Designing a minibinder against a HicB family protein

Our target is a HicB family protein, or possibly one domain of it. The site we are looking at combines an exposed beta strand, a neighboring helix and an acidic loop.

Here is the target sequence: MNTMTCKGYAARIEYSDEDGLFVGHIAGIRDVVGFHGETVKELRSAFAEALDDYLETCARLNRPAQKPYSGKLSLRLTPELHASVAVKAQLANQSINQWVSEVLSREAHA

And here is our starting binder, 69 residues long: GAEEVIIIFAPPEKDDEKARKRLERRLRRFAREAVRKAGLDPKLEEEIVKRLLANGSRALFRPDGYDDQ

Folding the sequences together gives this model.
Amino acid sequence: MNTMTCKGYAARIEYSDEDGLFVGHIAGIRDVVGFHGETVKELRSAFAEALDDYLETCARLNRPAQKPYSGKLSLRLTPELHASVAVKAQLANQSINQWVSEVLSREAHA
Amino acid sequence: GAEEVIIIFAPPEKDDEKARKRLERRLRRFAREAVRKAGLDPKLEEEIVKRLLANGSRALFRPDGYDDQ
Repeated sequence: MNTMTCKGYAARIEYSDEDGLFVGHIAGIRDVVGFHGETVKELRSAFAEALDDYLETCARLNRPAQKPYSGKLSLRLTPELHASVAVKAQLANQSINQWVSEVLSREAHA
Repeated sequence: GAEEVIIIFAPPEKDDEKARKRLERRLRRFAREAVRKAGLDPKLEEEIVKRLLANGSRALFRPDGYDDQ
């Protein structure tokens, strides 16, 4: 929802009223890259600079830069489980993807 | 085997005294978030803040949520 993209990376953006700043963090990687700015223009410039710094750091360390996850996941389920999931989703008036996504979200945030 | 976690905080380049207090407060919140997201030992929060202040924008940490066993 509140996202910004640069060179194939996405960052989650929020406003810190306490600091009077927009704050961004690159999403979908284990490394932690943060940046901020007082305006959207400054924030976008800070994002590009932070990302360049990250990529250069990875290169200097001879380490591949982490790629953000696509959000796509392929699963191999037993036929019995697949059927059970399909029934649960139907009873909830959801697609299988919607139902599974909600279950996974709950478990990943527990 | 775990690789070091790269932690980067890109502060504004402007030198502003009032921004210094905001920067330190922001760095502390950022360090807390970095500990959580990277699975680092919470005791590393202060060290992350110190390294980011000293190095301008970047620090490297091992994920010491793992120990040699």

The structures, and whether binding rises or falls with each change, are computed predictions that no measurement has confirmed. Every change is in the binder, and each mutant is built from and compared with the current lead, initially the starting design.

1. We begin with prolines in place of Glu4 and Glu17. Computed binding stays about level, so neither is kept. Loop position 4 hydrogen-bonds to target Arg63 through its backbone, and proline preserves that bond. Position 17, in the first helix, has no lasting contact either way.

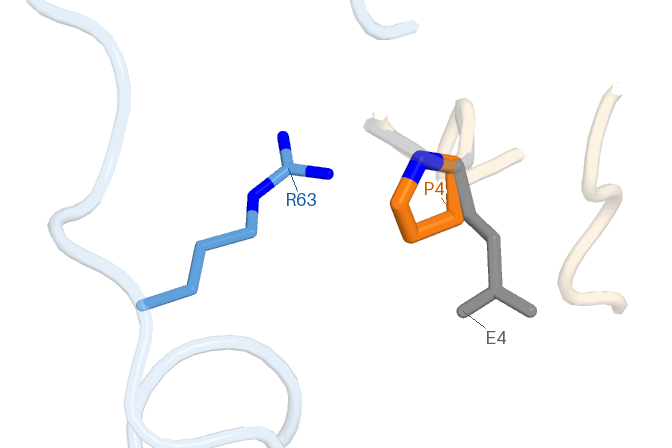
Proline (orange) in place of Glu4 (gray), with target Arg63 (blue). In every panel, a dashed line is a polar contact in that particular model; the text counts only contacts that most of the models share.

2. Next comes tyrosine in place of Phe9, on the first strand. Computed binding goes up sharply, and this mutant becomes the current lead. Phenylalanine rests against target His36, whereas tyrosine lies along Gly34, Phe35 and His36 and hydrogen-bonds to the histidine. The added hydroxyl plausibly anchors the ring across the target's strand.

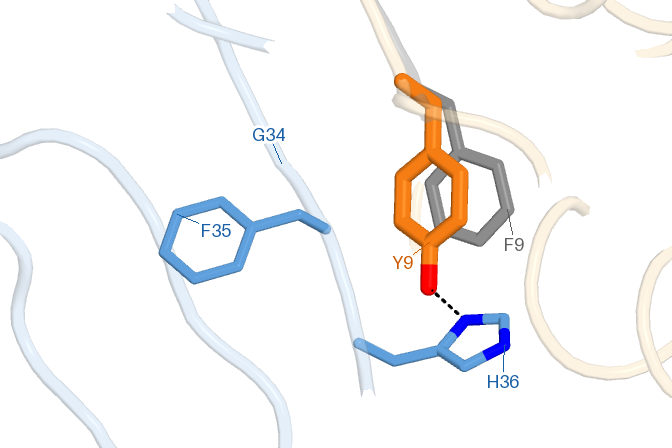
Tyrosine in place of Phe9, with target Gly34, Phe35 and His36.

3. Now take glutamine in place of Arg26 and lysine in place of Arg58. The predicted effect is neutral, and the lead stands. On the first helix, position 26 trades a salt bridge with target Asp19 for hydrogen bonds to Ser16 and Asp19. On the second strand, lysine retains the salt bridge to target Asp53. Both changes preserve a polar partnership, which may be why little shifts.

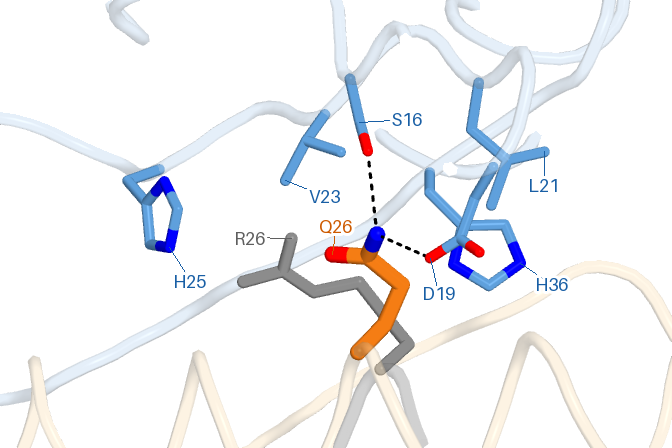
Glutamine in place of Arg26, with target Ser16, Asp19, Leu21 and Val23.

4. What about glutamine in place of Tyr9? The predicted effect is strongly negative, so tyrosine stays. The binder can no longer be placed reliably on the target, leaving no new contacts to inspect. Glutamine can form hydrogen bonds too, so polarity alone seems no substitute for a ring spanning target Gly34 to His36.

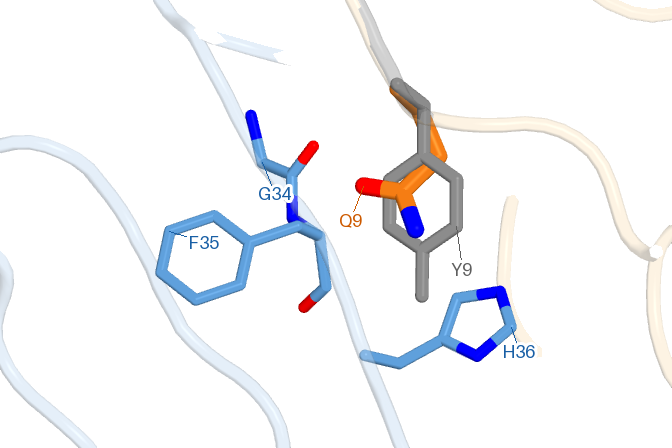
Glutamine in place of Tyr9, with target Gly34, Phe35 and His36.

5. On the same strand, we put leucine in place of Ile7. Computed binding goes up, and we carry leucine forward. Either side chain only grazes target Val32, but nearby, binder Ile8 gains contact with target Ala50, and binder Ala10 and Pro11 engage target His36, the alanine through a backbone hydrogen bond. Some other contacts disappear. The benefit may be indirect, through how the strand settles.

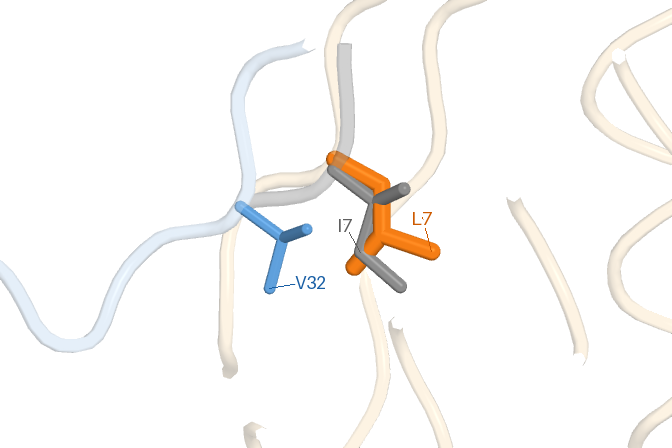
Leucine in place of Ile7, with target Val32.

6. This mutant has two loop changes, alanine in place of Pro11 and phenylalanine in place of Asp67. Computed binding hardly moves, and the lead is unchanged. Alanine touches target His36 as proline does, and position 67 still finds no stable partner. Binder Pro12 picks up target His36, Gly37 and Glu42, without a net benefit.

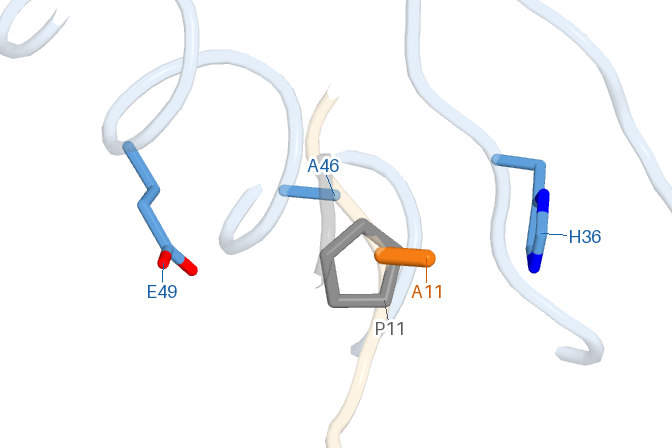
Alanine in place of Pro11, with target His36, Ala46 and Glu49.

7. We return to proline in place of Glu4, this time alone. The predicted effect is negative, so glutamate remains. The backbone bond to target Arg63 survives, but binder Ala10 and Pro11 lose their hold on target His36. Mutant 1 has a different background and a second change, and the contacts at position 4 don't explain the differing outcomes.

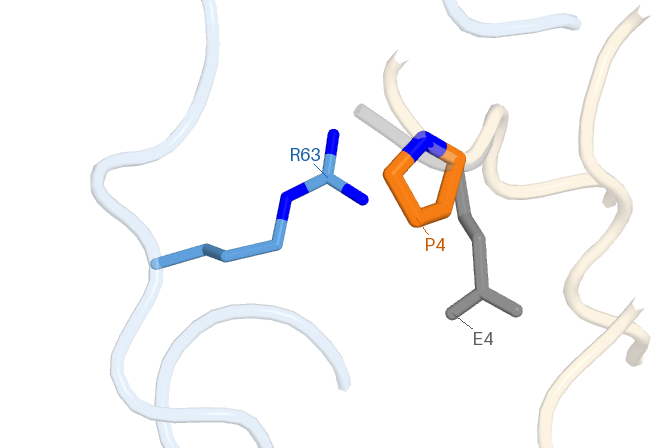
Proline in place of Glu4, with target Arg63.

8. Moving to the first helix, we try histidine in place of Arg22. Computed binding goes down, and we keep arginine. It touches target Leu21 and forms a salt bridge with Glu38, while the shorter, mostly uncharged histidine merely brushes target Asp19. Losing that charge pair is a likely cost, and the binder's strand sheds contacts too.

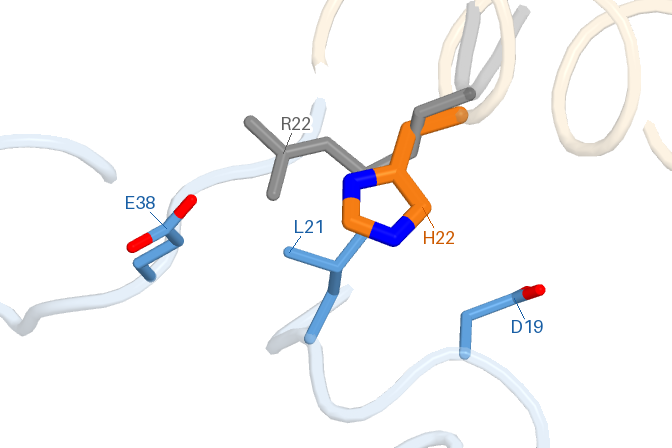
Histidine in place of Arg22, with target Asp19, Leu21 and Glu38.

9. Next door, consider lysine in place of Leu23. Computed binding goes down steeply, and the change is dropped. Leucine only skims target His36 and lysine makes no consistent contact, so direct interactions explain little. Perhaps the charge disturbs the binder's own packing, since its Ala10 and Phe30 lose touch with target Glu49 and Val33, respectively.

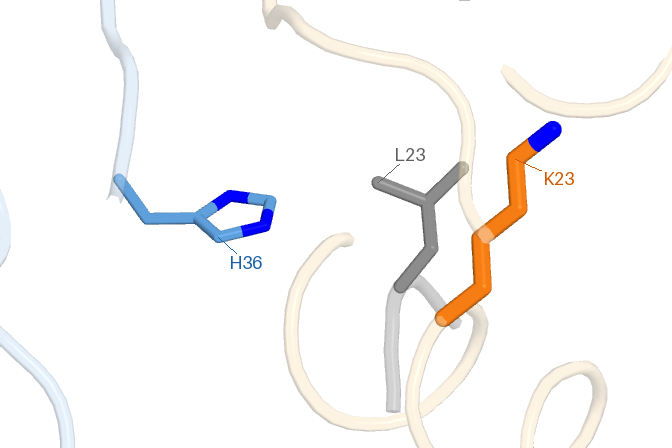
Lysine in place of Leu23, with target His36.

10. Back on the first strand, we have phenylalanine in place of Ile8. The predicted effect is large and negative, so isoleucine stays. The backbone still pairs with target Val32 and Gly34, but the side chain loses target Tyr54, and binder Ala10 loses its backbone bond to target His36. The ring probably fits poorly between the target's strand and helix.

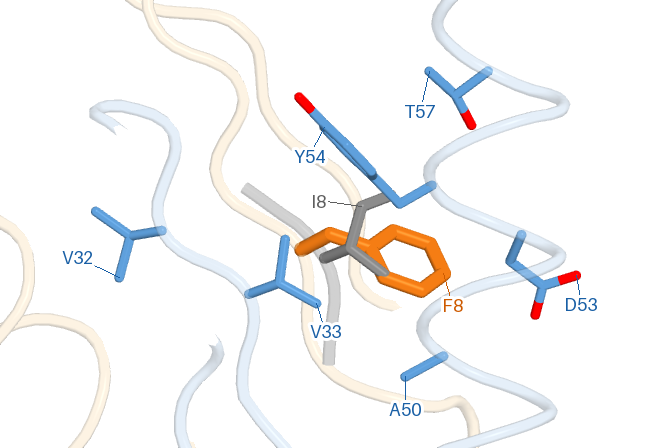
Phenylalanine in place of Ile8, with target Val33, Ala50, Asp53 and Tyr54.

11. On the second strand, we try alanine in place of Leu60. Computed binding is essentially unchanged, and so is the lead. The shorter side chain gives up target Leu61, which suggests that this hydrophobic contact contributes little.

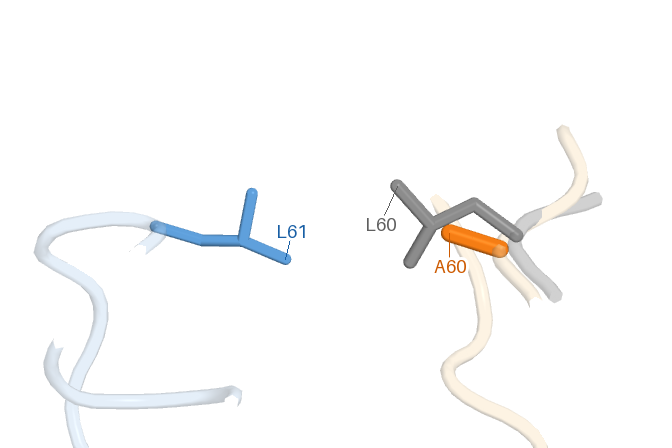
Alanine in place of Leu60, with target Leu61.

12. Here we combine leucine in place of Tyr9 with tyrosine in place of Phe30. The predicted effect is strongly negative, and neither is kept. No dependable bound arrangement emerges. Leucine lacks the ring and hydroxyl that meet target His36, while tyrosine adds a polar group to a helix residue that covers target His25 and Val32 to Gly34. Either change, or both, could be responsible.

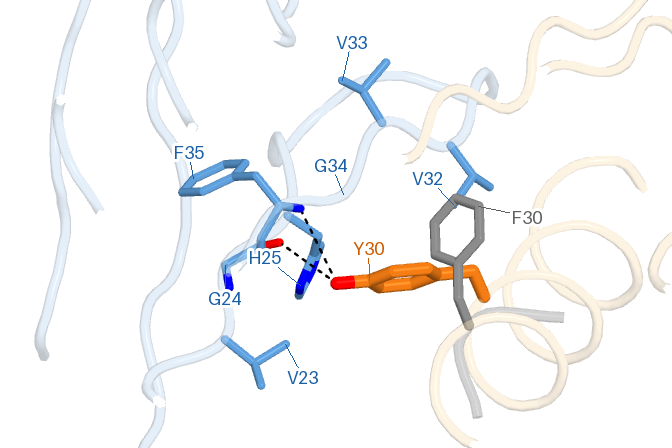
Tyrosine in place of Phe30, with target His25, Val32, Val33 and Gly34.

13. Within the first helix, we put tyrosine in place of Arg26 and serine in place of Ala34. Computed binding goes down a long way, so the lead stands. Position 26 loses its salt bridge to target Asp19 and its contacts with Val23 and His36. Serine still meets target Val32, but brings a hydroxyl to a hydrophobic neighbor. We cannot separate these possible costs.

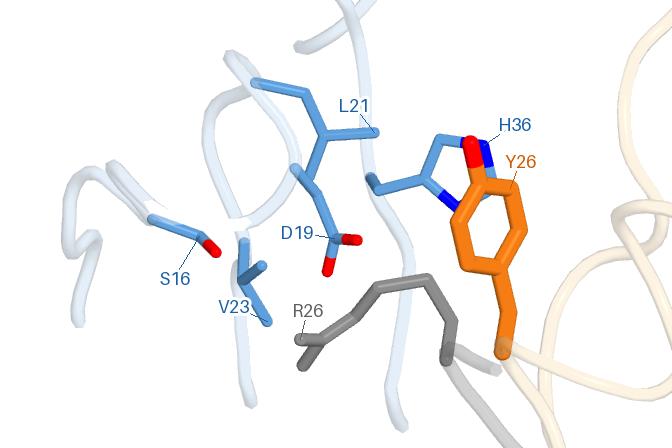
Tyrosine in place of Arg26, with target Asp19, Leu21, Val23 and His36.

14. Now we pair alanine in place of Pro11 with lysine in place of Arg29. The predicted effect is positive, and both enter the current lead. On the helix, lysine keeps the salt bridges to target Glu18 and Asp19. In the loop, alanine stays against target His36, and binder Pro12 gains target His36, Gly37 and Glu42. Mutant 6 makes those same gains without improving, so they aren't a full explanation, and with lysine never tested alone, the credit goes to the pair.

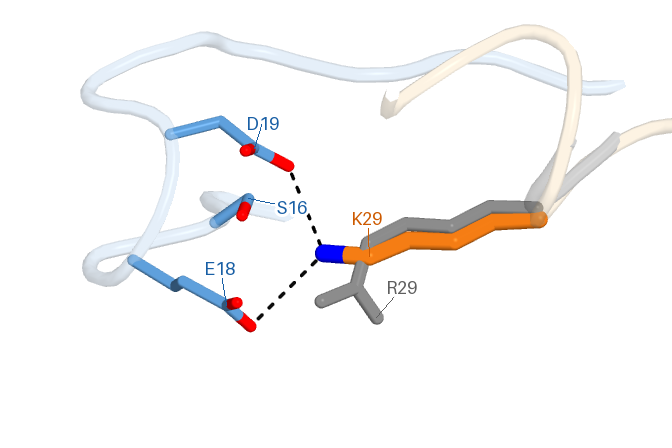
Lysine in place of Arg29, with target Ser16, Glu18 and Asp19.

15. What happens with glutamate in place of Leu60? Computed binding holds about steady, and leucine stays. Glutamate maintains contact with target Leu61 and adds a salt bridge to Arg60. The attraction may only repay the cost of drawing those charges out of water.

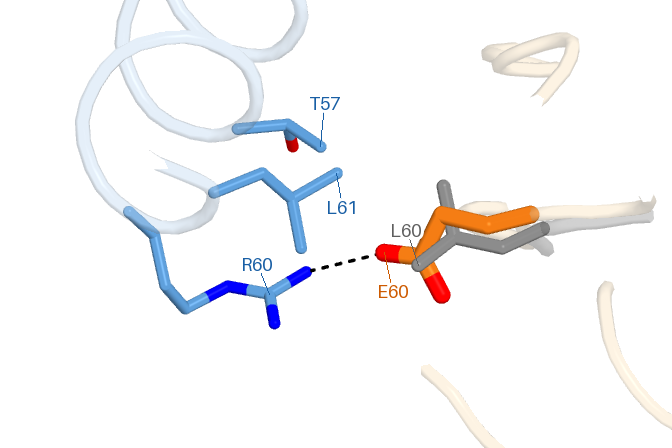
Glutamate in place of Leu60, with target Thr57, Arg60 and Leu61.

16. In the binder's tail, we put glutamate in place of Asp68. The predicted effect is neutral, and the change is left behind. Neither residue engages the target persistently, and the charge is the same.

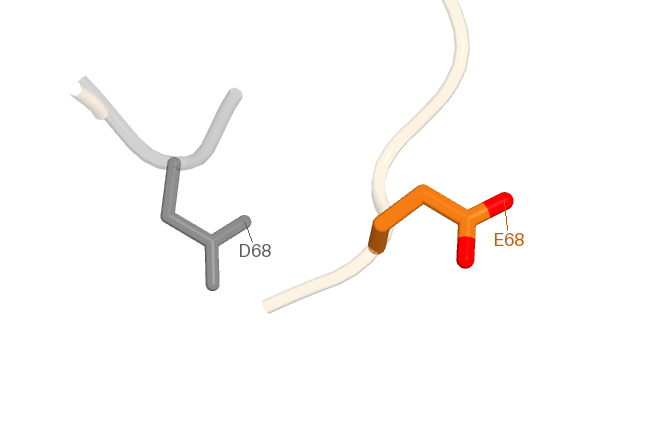
Glutamate in place of Asp68, with the old binder overlaid on the new pose and no target residue near enough to draw.

The best design overall is mutant 14, whose predicted binding is far better than the starting design's and whose interface is modelled with confidence. It carries leucine in place of Ile7, tyrosine in place of Phe9, alanine in place of Pro11 and lysine in place of Arg29.

Here is its sequence: GAEEVILIYAAPEKDDEKARKRLERRLRKFAREAVRKAGLDPKLEEEIVKRLLANGSRALFRPDGYDDQ

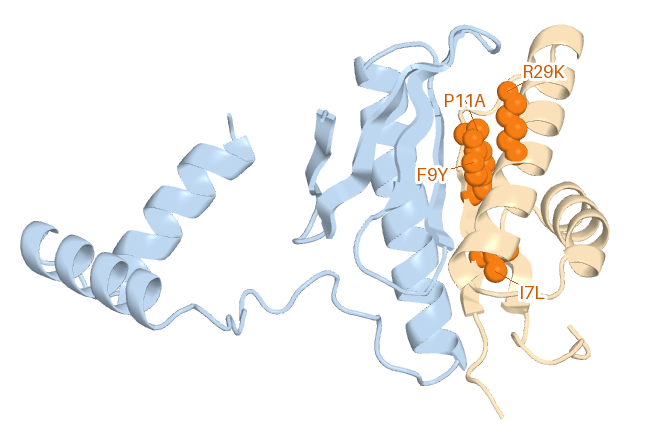
The whole final complex, with the target pale blue, the binder pale orange and side chains that differ from the start as orange spheres.

So what does this target want? The predictions favor a binder strand whose residues 6, 8 and 10 pair backbone to backbone with target Val32, Gly34 and His36. Along that strand they favor leucine at 7, isoleucine over a bulky ring at 8, and above all tyrosine at 9, which offers target His36 both a ring and a hydrogen bond.

On the binder's helix, the favored design sets hydrophobic Phe30 and Ala34 against target Val32, and presents positive charges at 22, 25, 26 and 29 to target Glu18, Asp19 and Glu38. Lysine at 29 is favored together with alanine at 11, while glutamine at 26 appears tolerable alongside lysine at 58. Binder positions 60 and 68 show little preference among the residues tried.

The predictions argue against proline at 4 in the improved binder, glutamine at 9, histidine at 22 and lysine at 23. They also disfavor leucine at 9 paired with tyrosine at 30, and tyrosine at 26 paired with serine at 34.